# Antibody Fv designs against a DUF427 domain-containing protein

Target sequence: MTNTAVLDAPGIATNGLVHLERHEGRVEVWSGAERIASSTRVIELHEVDVPVRLYFPREDVALARLRPIDGTTFCPFKGVASDYWALGSSADDAPVAWSYPEPISAFAPIGGHIAFYDALDIRPVAERA

Starting Fv, with heavy (HC) and light (LC) chains each numbered sequentially: VH: QVQLQQSGPELVRPGASVKMSCKASGYPITLYFMHWVKQRPGQALEWIGMISALLDITTLNQKFRGKATLNVDKSSNTAYMQLSSLTSEDSAVYYCAREQDEKMYWGQGTTLTVSS VL: DIQMTQSPASLSASVGETVTITCRASENVWFFLTWYQQKQGKSPQLLVYNAKKLLEGVPSRFSGSGSGTQFSLKINSLQPEDFGGYFCQHSKELPFTFGGGTKLEVK

Predicted complex (target, then binder):
């Protein structure tokens, strides 16, 4: 298990502007009454002036409720986002999720993880214990 | 605070080349894509291309291949664009813009005038 | 390349009026659509990104709508500072392309 509080990759000069953290606890993702994801292994990507992005292991996402769509974007420090999904119940091809299958090595912990747009309801869950 | 400071106006003759600069402050220029955009009066803006020194990626609009060359100097935190074989069609304002989180943050522009 | 068709090219309106500017993409751009304001002699200023999200600090009288191939920017109750240029841009794929612009002038 990679447990990295701060990203210190050789050859990347972030000036403290970007780092990864492990989220403590459970996060769920919902579309109305349908749960799309639930995980205790969520990775937070912190970037200055950007809302924190939450990355879910693929096995914690209900992929049967999502529909793959064609799309590719580039992030200058994460790599190529080549996996996109829309809601499986929607005829609309508006993406709700994305993934970096092969991020650059400094961001390897998010490899194959899935992140969600805020069109879905992303809920941290308080844990009693 | 993040800022993009572009070089001053240029007046050049047809057939010459020109090199413009875009100095970034407040972040390492290698962290984000730097885009270049051309604006002529009465026409839509045109995306020229983008560069990331971190990813070693330079992508140009097909229309500008052979016209524009993009570079980054990491030590001065400055992006450059060179335009070659200038014609009157190259007279425009040229912007650099930093992309972060699907948003573009623009420099103030460099005016290029190509006249005989 | 995805073509962006913006209308109207020119629009005259009075302070207090509500106006709508539209962009049509020749292909599906999902919600990767940005609206800019540009005052004469100035660089573009971001208003709306991802079709509907208002940049922090932009007045709430601005709103974006649409997805896929049809998009609108609405300005409720125009203020004197709202007159100027407006244009859209898609970022679905490369090359990025821009609408032809709308000049919003005081009547």
């Amino acid at each position: 298990m990679t447990n990295t509080a701060v990203l210190d990759a050789p050859g990347i000069a972030t000036n403290g502007l970007v780092h990864l953290e492990r989220h403590e606890g459970r996060v769920e993702v919902w579309s109305g009454a349908e749960r799309i994801a639930s995980s205790t292994r969520v990775i937070e990507l912190h970037e200055v002036d950007v809302p924190v992005r939450l990355y879910f292991p693929r096995e914690d996402v209900a992929l049967a409720r999502l529909r793959p769509i064609d799309g590719t974007t580039f992030c200058p420090f994460k790599g190529v986002a080549s996996d996109y999904w829309a809601l499986g119940s929607s005829a609309d091809d508006a993406p709700v999720a994305w993934s970096y299958p092969e991020p650059i090595s400094a961001f390897a912990p998010i490899g194959g993880h899935i992140a969600f747009y805020d069109a879905l309801d992303i809920r941290p869950v308080a844990e009693r214990a | 605070q993040v800022q993009l400071q572009q070089s001053g106006p240029e007046l050049v003759r047809p057939g010459a080349s020109v090199k413009m600069s875009c100095k970034a402050s407040g972040y390492p220029i290698t962290l984000y894509f730097m885009h270049w955009v051309k604006q002529r009066p009465g026409q839509a803006l045109e995306w020229i291309g983008m560069i990331s020194a971190l990813l070693d990626i330079t992508t140009l609009n097909q229309k500008f291949r052979g016209k524009a060359t993009l570079n980054v100097d990491k030590s001065s935190n400055t992006a450059y664009m060179q335009l070659s074989s200038l014609t009157s069609e190259d007279s425009a304002v040229y912007y650099c813009a930093r992309e972060q989180d699907e948003k573009m943050y623009w420099g103030q522009g460099t005016t290029l005038t190509v006249s005989s | 390349d995805i073509q962006m068709t913006q209308s109207p090219a020119s629009l005259s309106a009075s302070v207090g009026e509500t106006v709508t500017i539209t962009c049509r993409a020749s292909e599906n751009v999902w919600f990767f659509l940005t609206w800019y304001q540009q005052k004469q002699g100035k660089s573009p200023q971001l208003l709306v990104y991802n079709a509907k999200k208002l940049l922090e600090g932009v007045p709430s009288r601005f709103s974006g709508s649409g997805s896929g191939t049809q998009f609108s920017l609405k300005i409720n109750s125009l203020q004197p500072e709202d007159f100027g240029g407006y244009f859209c841009q898609h970022s679905k794929e490369l090359p990025f392309t821009f609408g032809g612009g709308t000049k919003l002038e005081v009547k």

All structures and effects on binding described here were computed predictions, not measurements.

## HC E102→R

HC E102→R gave a design superior by the score and became the parent sequence. In CDR-H3, glutamate had only grazed target Y117, whereas arginine packed against target T73 and hydrogen-bonded to it. Its longer reach and ability to donate hydrogen bonds probably suited this loop threonine.

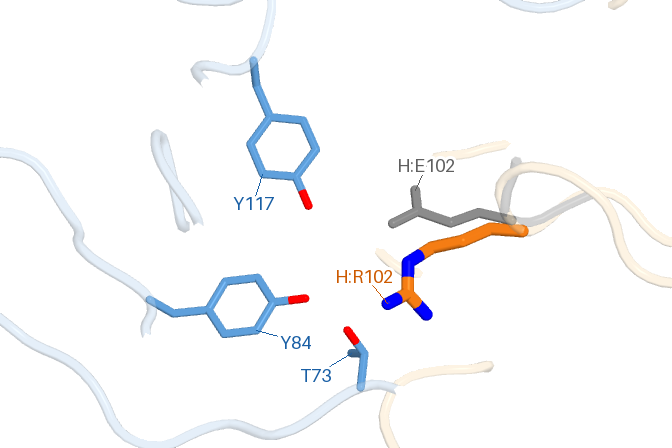
HC E102→R near target T73, Y84 and Y117, with the old side chain gray, the new one orange and target residues blue. In every panel, a dashed line is a polar contact in that particular model; the text counts only contacts that most of the models share.

## HC G26→P + HC L55→I

With HC G26→P + HC L55→I the score was essentially unchanged, and the parent sequence stayed. Isoleucine kept the contact with target P76 and added I104, while proline lost a faint touch on target L17. Nearby, HC Y27 gained packing as HC P28 and L31 lost some, so the changes may have canceled.

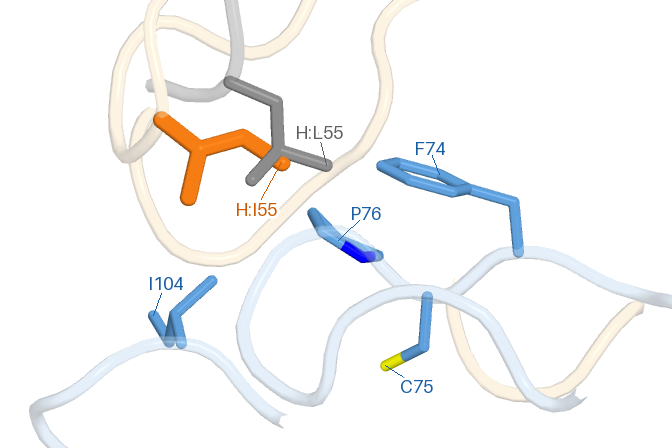
HC L55→I with target F74, C75, P76 and I104.

## HC L31→Q + LC F31→Y

HC L31→Q + LC F31→Y proved far inferior, and no reliable complex was predicted. The leucine had lain against target L17, V18 and F77, the phenylalanine against target P95 and Y117. Both mutations added polarity at largely hydrophobic contacts, but their effects could not be separated.

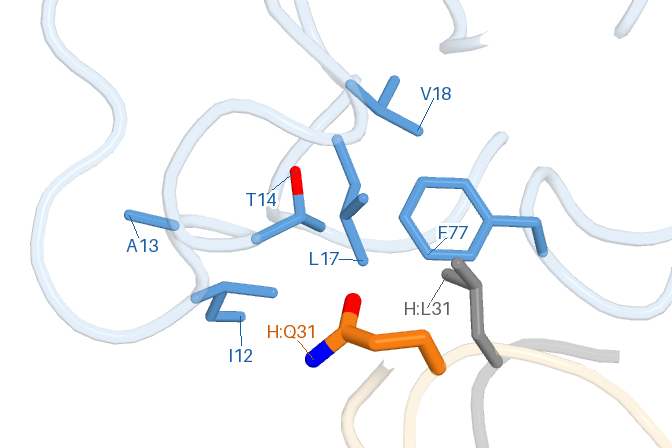
HC L31→Q with target I12, A13, T14, L17, V18 and F77.

## LC L94→Q

The score rated LC L94→Q superior, and it was carried forward. This CDR-L3 leucine had made no persistent target contact, and glutamine merely brushed target F74, too little to explain the gain.

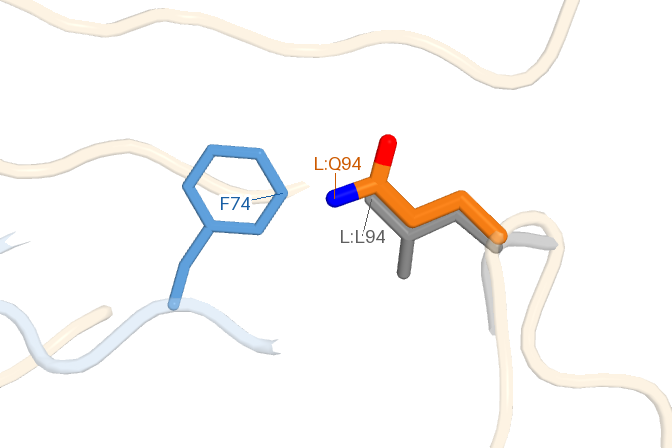
LC L94→Q beside target F74.

## HC L31→V + LC E93→K

HC L31→V + LC E93→K was superior by the score, and both mutations entered the parent sequence. The shorter valine kept target L17 but exchanged V18 and F77 for T14. HC P28 and Y32 also settled onto target L17, suggesting a reseated CDR-H1, although HC P28 lost target T14 and HC L54 lost I12. Neither residue at LC 93 made steady contact, but the charge reversal could still have contributed.

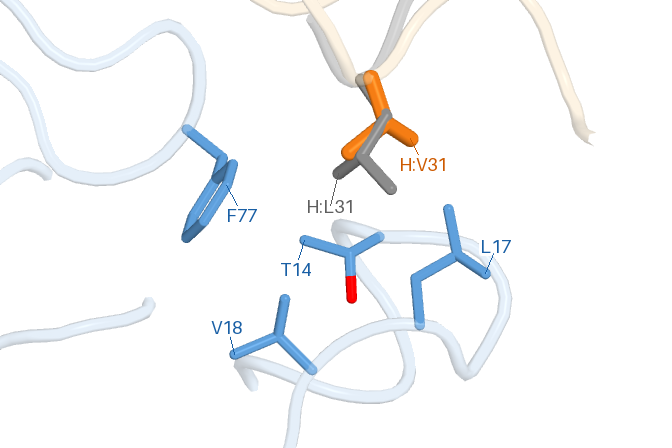
HC L31→V with target T14, L17, V18 and F77.

## HC R102→G + LC F32→V

A far inferior score followed HC R102→G + LC F32→V. The arginine by now only skimmed target T73 and Y84, and the phenylalanine T73 and Y117; neither smaller replacement held a contact. HC Y32 also lost its hydrogen bond and packing with target E47. One or both large side chains may have supported the surrounding loops.

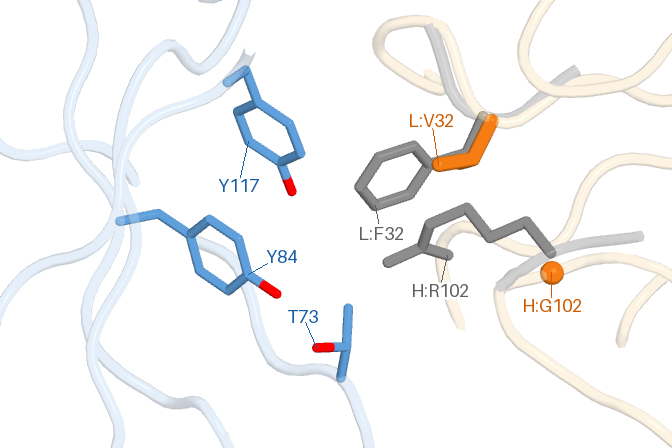
HC R102→G + LC F32→V with target T73, Y84 and Y117.

## HC F33→K + LC F31→N

HC F33→K + LC F31→N scored far below the parent sequence and left the binding mode uncertain. HC F33 had covered target F74, C75 and P76, while LC F31 had rested on target P95 and Y117. Replacing both rings with charged or polar groups presumably cost two hydrophobic anchors.

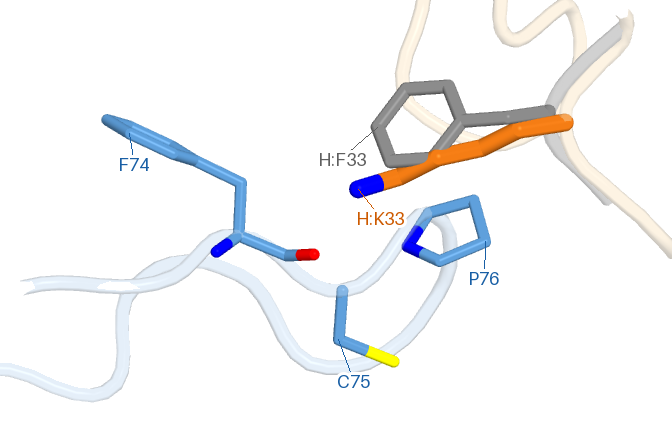
HC F33→K, laid onto the earlier design's pose, with target F74, C75 and P76.

## HC L54→N

The HC L54→N design was inferior. Leucine in CDR-H2 had packed on target F77, whereas asparagine only grazed target I12 and P76. HC S52 also lost its hydrogen bond to the target P76 backbone. A small amide was probably a poor partner for this nonpolar patch.

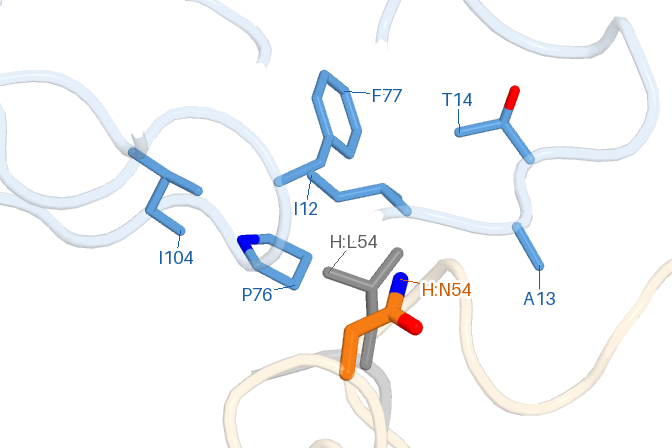
HC L54→N with target I12, A13, T14, P76, F77 and I104.

## LC F31→V

On its own, LC F31→V was far inferior by the score, with no dependable placement of the Fv. Valine was still hydrophobic, so the contact with target P95 and Y117 seemed to need phenylalanine's reach or flat face. This CDR-L1 position could also have accounted for the losses in both earlier pairs that changed it.

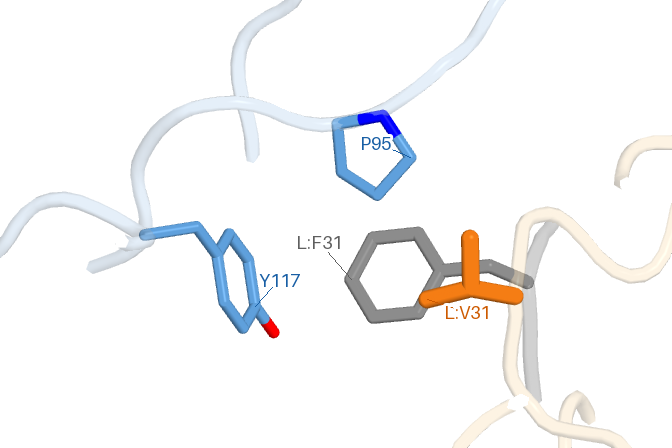
LC F31→V with target P95 and Y117.

## HC P28→Y

HC P28→Y also came out far inferior. Proline had fitted against target N15 and L17, but the larger tyrosine found no stable contact. HC Y32, F33 and S52 each lost an interaction too, suggesting that proline's compact, rigid ring helped position CDR-H1.

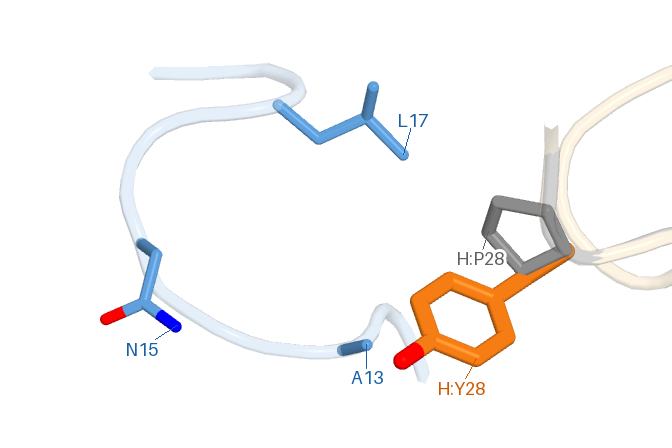
HC P28→Y with target A13, N15 and L17.

## HC F33→R

By the score, HC F33→R was far inferior. Arginine kept target P76 and hydrogen-bonded to the F74 backbone, but gave up phenylalanine's packing on F74 and C75. The hydrogen bonds from HC Y32 to target E47 and from HC S52 to target P76 disappeared. One new polar contact apparently could not replace the ring's fit.

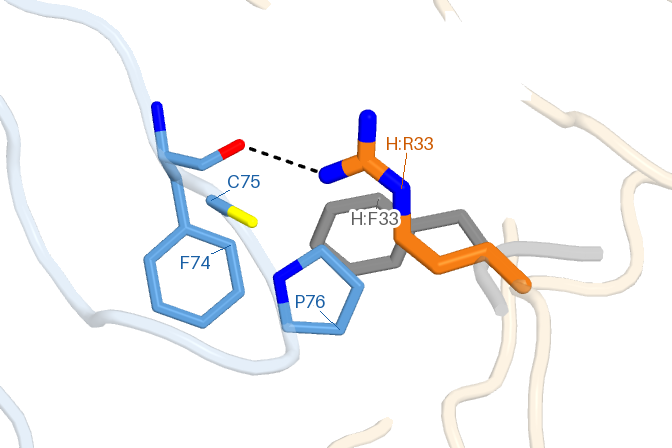
HC F33→R with target F74, C75 and P76.

## LC W30→V

LC W30→V yielded a far inferior design without a trustworthy pose. Tryptophan had spread across target I69, D70, G71, Y84 and P95 and hydrogen-bonded to the D93 backbone. Valine offered neither that surface nor a side-chain donor, which likely explained the loss.

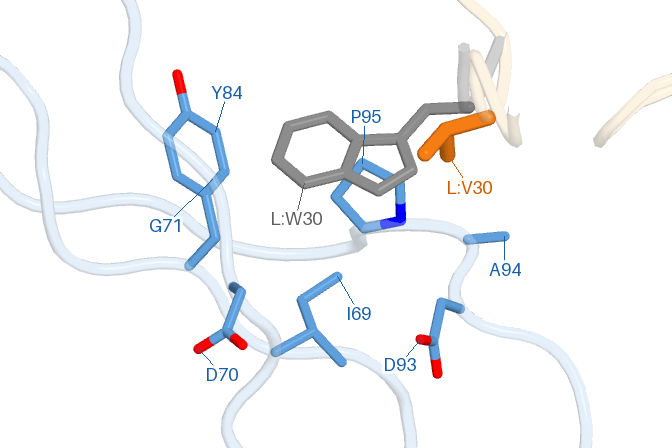
LC W30→V, laid onto the earlier design's pose, with target I69, D70, G71, Y84, D93, A94 and P95.

## HC V31→L + HC L54→Y

The score judged HC V31→L + HC L54→Y inferior. The restored leucine regained target V18 and F77 in place of T14, while HC P28 and Y32 came off target L17. Tyrosine left target F77, packing on G11, I12 and I104 and hydrogen-bonding to the P10 backbone. As with asparagine there, the HC S52 hydrogen bond was lost. Either mutation could have been responsible.

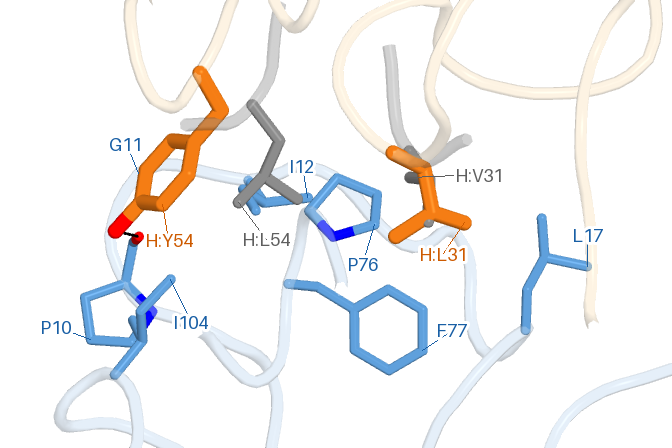
HC V31→L + HC L54→Y with target P10, G11, I12, L17, P76, F77 and I104.

## HC F33→W + HC R102→E

For HC F33→W + HC R102→E, the result was far inferior. Tryptophan retained target F74 and P76 and bonded to the F74 backbone, but lost C75, and HC S52 came away from target P76. Glutamate lacked arginine's light contacts with target T73 and Y84. Since it reversed an earlier gain, the larger ring was not necessarily the cause.

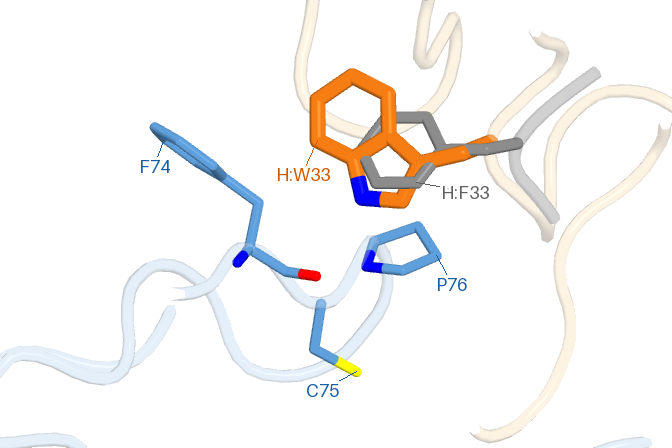
HC F33→W with target F74, C75 and P76.

## HC L55→E + HC Q100→R

HC L55→E + HC Q100→R was far inferior by the score. Glutamate kept target I104 but lost P76. Arginine preserved glutamine's contacts with target V50 and the V48 backbone, reached F77, and replaced the hydrogen bond to E47 with a salt bridge. HC Y32, however, left target E47 and L17 and bonded to D49. The cost may have come from that displacement, from charge beside a nonpolar patch, or both.

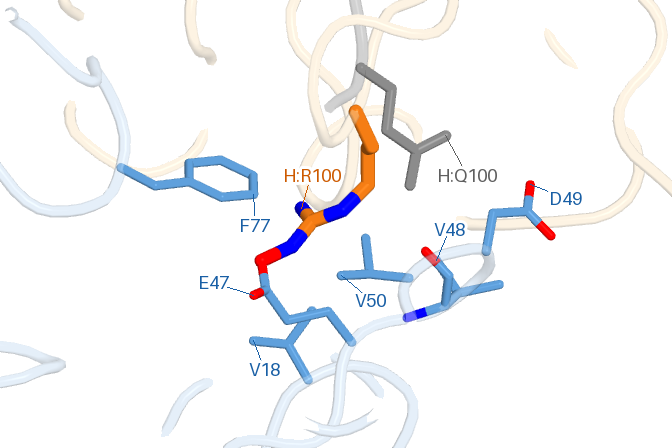
HC Q100→R with target V18, E47, V48, D49, V50 and F77.

## HC V31→I + HC F33→L

Compared with the parent sequence, HC V31→I + HC F33→L was far inferior. Isoleucine held target L17 but not T14, and leucine held target F74 and P76 but not C75. HC P28 and Y32 again lost target L17. Both mutations conserved hydrophobicity, so shape probably mattered at one or both positions.

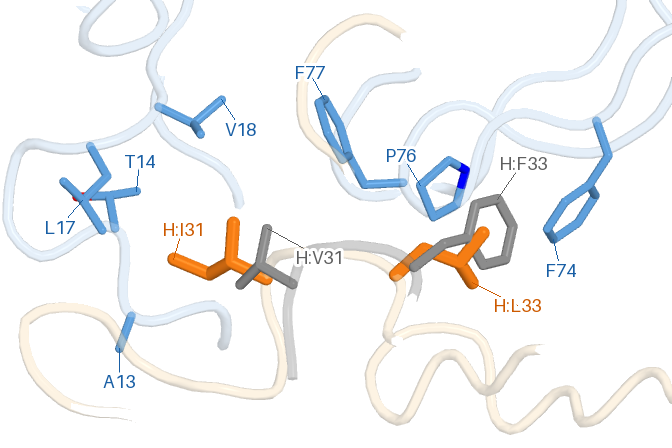
HC V31→I + HC F33→L with target A13, T14, L17, V18, F74, P76 and F77.

## What the target wanted from a binder

The best design carried HC L31→V + HC E102→R + LC E93→K + LC L94→Q. It was far superior to the start by the score, and its interface was predicted with confidence.

Final sequence: VH: QVQLQQSGPELVRPGASVKMSCKASGYPITVYFMHWVKQRPGQALEWIGMISALLDITTLNQKFRGKATLNVDKSSNTAYMQLSSLTSEDSAVYYCAREQDRKMYWGQGTTLTVSS VL: DIQMTQSPASLSASVGETVTITCRASENVWFFLTWYQQKQGKSPQLLVYNAKKLLEGVPSRFSGSGSGTQFSLKINSLQPEDFGGYFCQHSKKQPFTFGGGTKLEVK

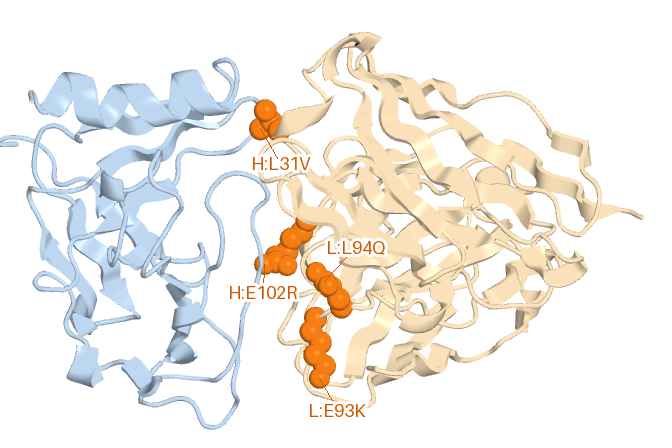
The whole final complex, with the target pale blue, the binder pale orange and side chains that differ from the start as orange spheres.

The predictions favored three aromatic anchors: HC F33 on target F74, C75 and P76; LC W30 across target I69–G71, Y84 and P95; and LC F31 on target P95 and Y117. Around them, they favored compact HC P28 and, less certainly, V31 beside target L17, with nonpolar HC L54 on target F77 and leucine or isoleucine at HC 55 against P76 and I104.

Polar contacts completed the modeled interface. HC Y32 and Q100 hydrogen-bonded to target E47, and HC S52 to the target P76 backbone. Salt bridges, never tested by mutation, joined HC D101 to target R53 and LC K53 to target D118. At the periphery, arginine was preferred at HC 102 and glutamine at LC 94.

The predictions argued against shrinking the light-chain anchors, putting charge at HC 33, adding bulk at HC 28 or placing a small amide at HC 54. New hydrogen bonds or salt bridges did not rescue designs that lost their established packing.